# A helical minibinder against a chalcone isomerase family protein

The starting design is a 65-residue minibinder that lays its second and third helices across strands and loops of its target, a chalcone isomerase family protein from a Gammaproteobacteria bacterium. Every structure and binding effect described here is computed, and none is measured.

Target sequence: MLKKIVFLLALFVAYSFSNSFADGSGKVIITPTATCADQALQLNGFGTRKKLFIKLYVASLYLQKKSNDGSLLLEMAQASCMRLHITSSKITSEKMIKATREDFETSTQGNTAPIETEIKTFLSWLERPIKKGDEFEFAFIPHNTTYVSKNGSPLGMIESKEFSMALFGIWLGDTPVQQNLKDKLLGK

Starting design: MSERIEEILERTDPAKLSRAEIFRFFRQLQALVRASGGGSESSRRDRRLVREKFAAYARRVERRQ

The predicted pose of the binder on its target:
Amino acid sequence: MLKKIVFLLALFVAYSFSNSFADGSGKVIITPTATCADQALQLNGFGTRKKLFIKLYVASLYLQKKSNDGSLLLEMAQASCMRLHITSSKITSEKMIKATREDFETSTQGNTAPIETEIKTFLSWLERPIKKGDEFEFAFIPHNTTYVSKNGSPLGMIESKEFSMALFGIWLGDTPVQQNLKDKLLGK
Amino acid sequence: MSERIEEILERTDPAKLSRAEIFRFFRQLQALVRASGGGSESSRRDRRLVREKFAAYARRVERRQ
């Protein structure tokens, strides 16, 4: 009896901590679970992308099955969800688009031609104004589809395994945008 | 004999679906397109129709907000 009560209280505290995480900072909430494109997933890791002492965004990776192996994840065999929470008021749509195209160049080792149409479509969804507090969600669902949402509203979908590998490869690939962010997303 | 993508799209207004239902609906459509075979002009047309319907849904949701 007492162990069950203590166990339930511990679960409640953990749940409350996860859902009330934002006290003091008020800006970013990282939950232990998420629903991405109707798939219930669990947090694998999260971290901050920084440039010149500025926090650009917090990235969080949600998976069906936790993994610390970026190469395995890039086989795109399980539901995988990346969330970007914008943390800087200095990010504009134009800057985000420019950075993201550069990120695709790095992720593909300069070979963007096979997915250029998909990249252009993806970038078109970043054309609306971007502000601090915006959240983007990239939900890969097996059979080769990435659903893209902004602030909980869908923007579109891209059905291409090669595009999905390149997108997630920005953070999880052999030449990641930021190595310490990759390590944190992989739970290291 | 299998149900056509256009017929499903005509009888269903995605704007009437919940957020969870919309993703389930489009995943089912994509599965139907894959089951009908790939590489044909018909298959490319169906994938385009599904993608365009989702984009139209996204624009409609944005306007309601």

The binder's Phe23, Phe26 and Phe54 cover a patch formed by the target's Ala37, Tyr147, Pro154, Gly156 and Met157. Around it, the binder's Arg24 and Arg27 pair with the target's Asp38, and its Glu62 with the target's Arg128. Each new design makes swaps in the running best, initially this one, and is compared with it.

## Helix 3 over the target's strands

What comes of swapping phenylalanine 54 to histidine? The design is predicted to bind far more weakly and is dropped. Phe54, in helix 3, rests on the target's Tyr147, Pro154, Gly156 and Met157, whereas the variant has no reliable placement. A smaller, more polar ring probably suits this greasy surface poorly.

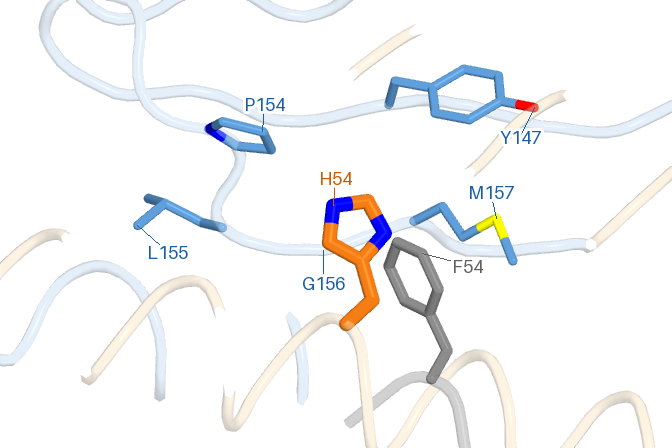
Phenylalanine 54 to histidine near the target's Tyr147, Pro154 and Met157, with the old side chain gray, the new one orange and target residues blue. Here and below, any dashes link polar atoms that lie close in one sampled model; the discussion ignores those that don't recur across predictions.

And valine 50 to threonine? This design scores below the running best. Val50 only grazes the target's Met157, yet with threonine the binder's position becomes uncertain. The side chains are similar in shape, so the likely cost is a hydroxyl in a nonpolar spot.

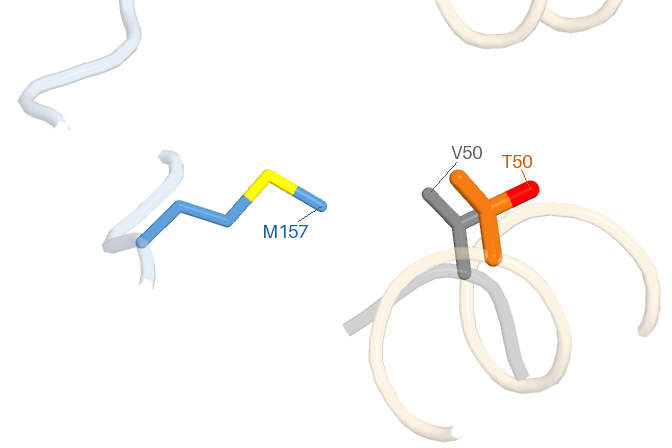
Valine 50 to threonine beside the target's Met157.

## Helix 2 and the surrounding contacts

How does a design fare with glutamine 30 to arginine, arginine 34 to histidine and alanine 58 to tyrosine? It is expected to be a much weaker binder. In helix 2, Gln30 hydrogen-bonds to the target's Thr145 and Tyr147, and Arg34 leans on its His143; in helix 3, Ala58 touches the target's Leu155. No trustworthy complex emerges. Lost hydrogen bonds or crowding by tyrosine could each be responsible.

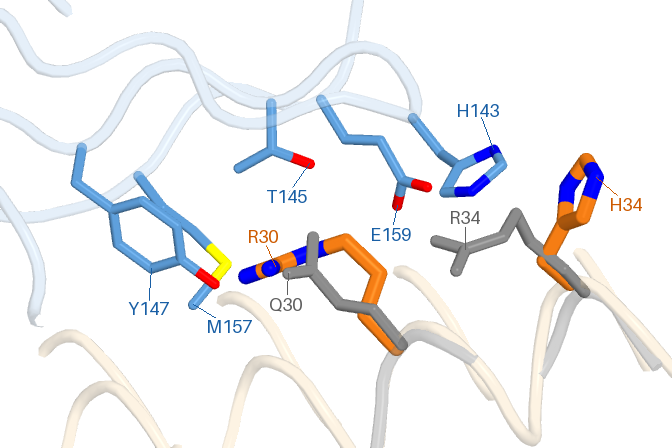
Glutamine 30 to arginine and arginine 34 to histidine, overlaid on the earlier pose near the target's His143, Thr145 and Tyr147.

What about phenylalanine 23 to tyrosine, arginine 27 to aspartate and glutamate 62 to alanine? The result scores far below the running best. Phe23 lies against the target's Ala37 and Tyr147, while Arg27 and Glu62 form salt bridges. The variant cannot be placed with confidence. Aspartate would bring negative charge toward the target's Asp38, a plausible but unisolated cause.

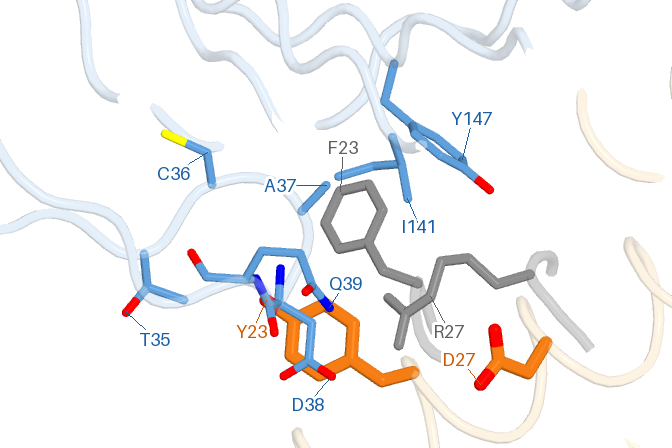
Phenylalanine 23 to tyrosine and arginine 27 to aspartate, overlaid on the earlier pose near the target's Ala37, Asp38 and Tyr147.

What does phenylalanine 23 to leucine do alone? Predicted binding is much weaker, with no dependable fit. Leucine is still hydrophobic, which suggests that packing against the target's Ala37 and Tyr147 needs the reach or flat face of the ring.

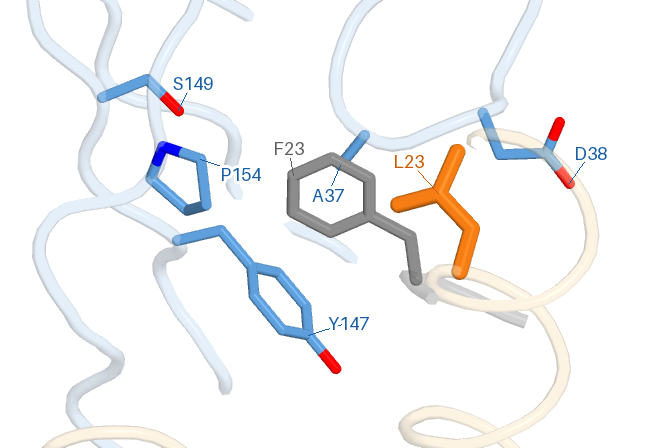
Leucine replacing phenylalanine 23, superimposed on the earlier pose by the target's Ala37 and Tyr147.

How about phenylalanine 26 to glutamate? This one scores far below the starting design, which remains the running best. Phe26, in helix 2, sits on the target's Met157, and the variant finds no clear arrangement. A charged carboxylate is probably a poor partner for methionine.

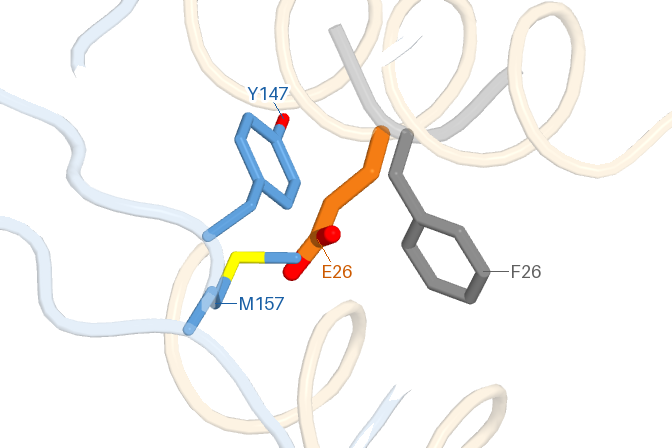
Glutamate replacing phenylalanine 26, superimposed on the earlier pose by the target's Tyr147 and Met157.

## The edges of the interface

What follows from alanine 55 to glutamate with arginine 60 to valine? The design is predicted to bind more tightly and becomes the running best. Neither helix 3 position had a lasting target contact. Glu55 now reaches the target's Trp125, while Val60 still makes none. Elsewhere, the binder's Val50 settles onto the target's Met157, Ala20 meets Asp38 and Gln30 adds a hydrogen bond to Glu159, though some other packing is lost. A small repositioning may explain the gain, which cannot be assigned to either swap.

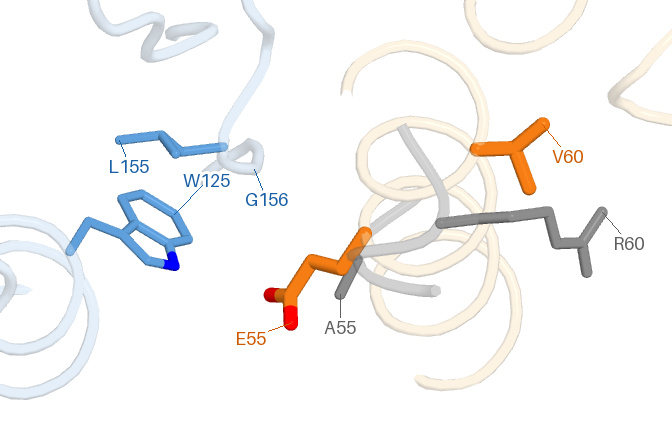
Alanine 55 to glutamate and arginine 60 to valine, with the target's Trp125, Leu155 and Gly156.

Where do alanine 20 to serine and arginine 47 to isoleucine lead? A much weaker binder is expected, and its placement is unresolved. Ala20, in helix 2, touches the target's Asp38, while Arg47, in helix 3, brushes its Glu159. Losing a positive charge near that glutamate may matter, but such light contacts do not explain the size of the drop.

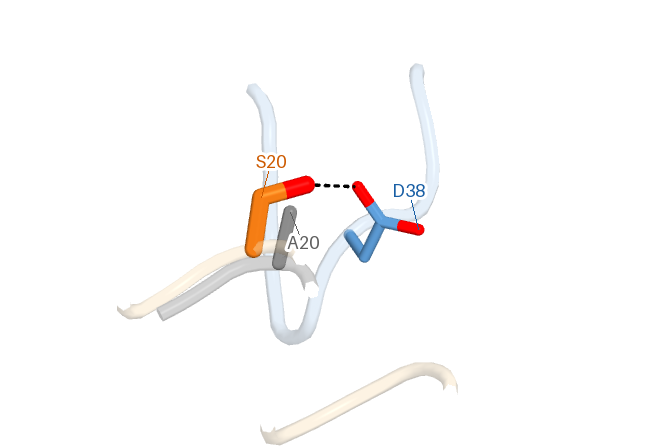
Alanine 20 to serine next to the target's Asp38.

What happens with alanine 58 to glycine? The design scores far above the running best and takes its place. Ala58 had been pressing on the target's Pro154, whereas glycine only skims Ser153 and Pro154. The binder's Val61 now packs against that proline, and its Arg19 gains a salt bridge to the target's Glu137. Glycine usually destabilizes helices, but removing the methyl group here may let helix 3 seat better.

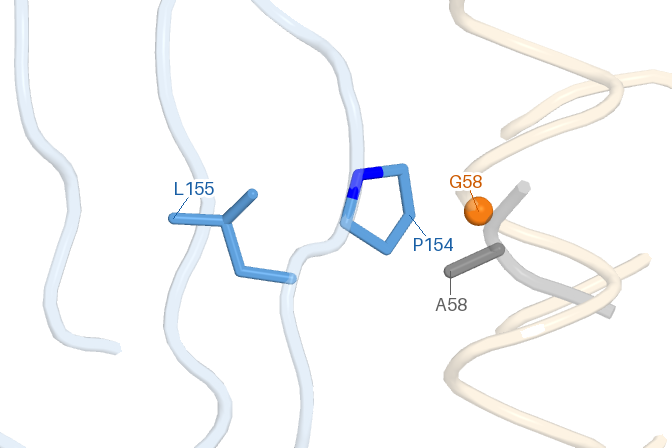
Alanine 58 to glycine beside the target's Pro154 and Leu155.

## Along the face of helix 2

How do arginine 19 to asparagine, alanine 20 to asparagine and phenylalanine 23 to arginine play out? The design is predicted to bind far more weakly, with no convincing docked structure. Arg19 had reached the target's Glu137 and Gly152 backbone, Ala20 lay near Asp38, and Phe23 spanned Ala37, Asp38, Tyr147 and Pro154. Given the leucine result, losing the ring may be enough, though asparagine also lacks arginine's length and charge.

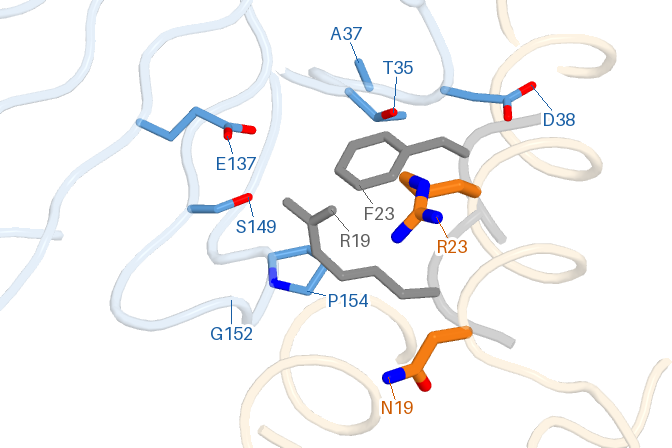
Phenylalanine 23 to arginine and arginine 19 to asparagine, overlaid on the earlier pose near the target's Ala37, Glu137 and Pro154.

What of arginine 27 to proline, glutamine 30 to leucine and arginine 51 to alanine? This combination scores far below the running best and has no settled position. The swaps remove Arg27's salt bridge to the target's Asp38, Gln30's hydrogen-bonding amide and Arg51's packing on the target's Met157. Proline may also distort helix 2.

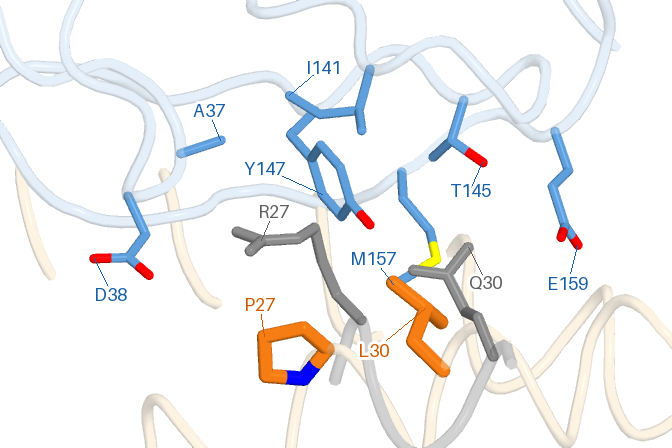
Arginine 27 to proline and glutamine 30 to leucine, superimposed on the earlier pose near the target's Asp38, Thr145 and Tyr147.

And alanine 20 to serine with glutamine 30 to leucine? Binding is predicted to be weaker. Ser20, like alanine, hardly meets the target's Asp38. Leu30 rests against the target's Glu159 but cannot make glutamine's hydrogen bonds to Thr145, Tyr147 and Glu159, the likelier cause. The binder's Arg34 picks up polar contacts there, apparently too little to compensate, while its Phe26 leaves the target's Met157.

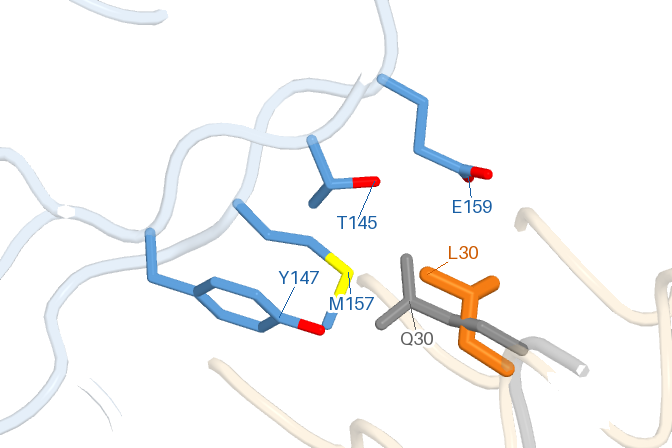
Glutamine 30 to leucine among the target's Thr145, Tyr147, Met157 and Glu159.

## Around the target's Pro154 and Asp38

What results from alanine 20 to serine, valine 50 to isoleucine and valine 61 to tyrosine? The design is expected to be a stronger binder, and all three swaps carry forward. Ser20 lightly touches the target's Thr35, Ala37 and Asp38, Ile50 keeps the contact with Met157, and Tyr61 covers Ser153 as well as Pro154. The binder's Arg19 gains a hydrogen bond to the target's Ala37 backbone, while Arg24 loses its salt bridge. Fuller packing by the larger side chains may account for the gain. Serine 20 is tolerated here, pointing toward its partner swaps in the earlier losses.

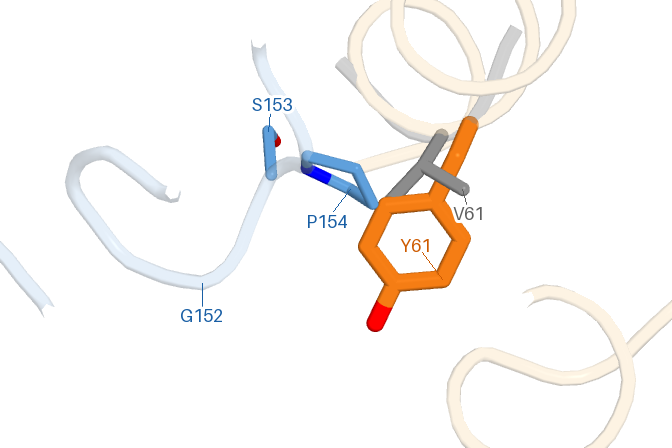
Valine 61 to tyrosine by the target's Gly152, Ser153 and Pro154.

How does arginine 19 to methionine with glycine 58 to alanine turn out? It scores far below the running best. Arg19 had linked the target's Glu137, Ser149 and the backbones of Ala37 and Gly152; methionine merely lies against Pro154. Ala58 also presses on that proline, reversing an earlier favorable swap, and the binder's Tyr61 loses the target's Ser153. Both swaps probably contribute.

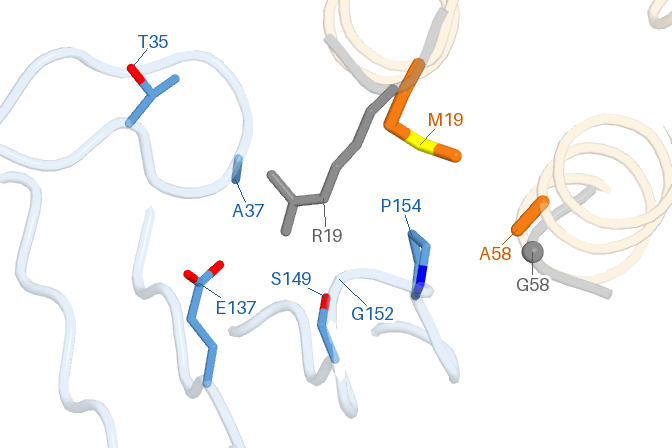
Arginine 19 to methionine and glycine 58 to alanine, with the target's Glu137, Ser149, Gly152 and Pro154.

What is the effect of arginine 27 to histidine with glutamate 62 to alanine? The design is predicted to bind more weakly and is set aside. His27 keeps contact with the target's Tyr147 but loses Ile141 and the salt bridge to Asp38. Ala62 cannot pair with the target's Arg128. Either lost charge pair could explain the drop.

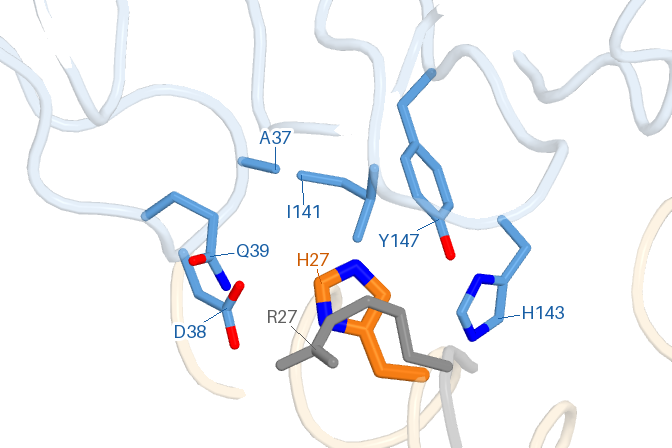
Arginine 27 to histidine near the target's Asp38, Ile141 and Tyr147.

## What this target wants from a binder

The best design carries Ser20, Ile50, Glu55, Gly58, Val60 and Tyr61. It scores far above the start, and its interface is modelled with confidence.

Final design: MSERIEEILERTDPAKLSRSEIFRFFRQLQALVRASGGGSESSRRDRRLIREKFEAYGRVYERRQ

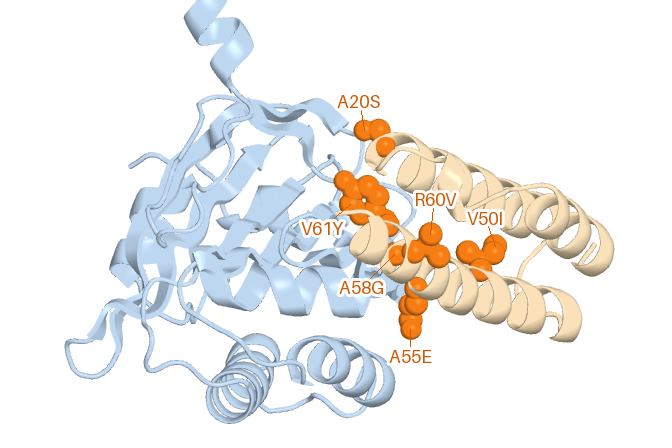
The final complex, with the target pale blue, the binder pale orange and side chains that differ from the start as orange spheres.

The predictions favor phenylalanines at binder positions 23, 26 and 54 over the target's patch around Tyr147, Pro154 and Met157, with nonpolar valine or isoleucine at 50. They favor glycine at 58, and accommodate tyrosine at 61 over the target's Ser153 and Pro154.

Around that core, the favored designs keep Arg19 for the target's Glu137 and nearby backbone, Arg27 for Asp38, Gln30 for Thr145 and Tyr147, Arg47 for Glu159 and Glu62 for Arg128, although these positions were only changed alongside others. The predictions argue against polar or smaller side chains in the hydrophobic core, added bulk at 58, and giving up the charge pairs and hydrogen bonds at the rim.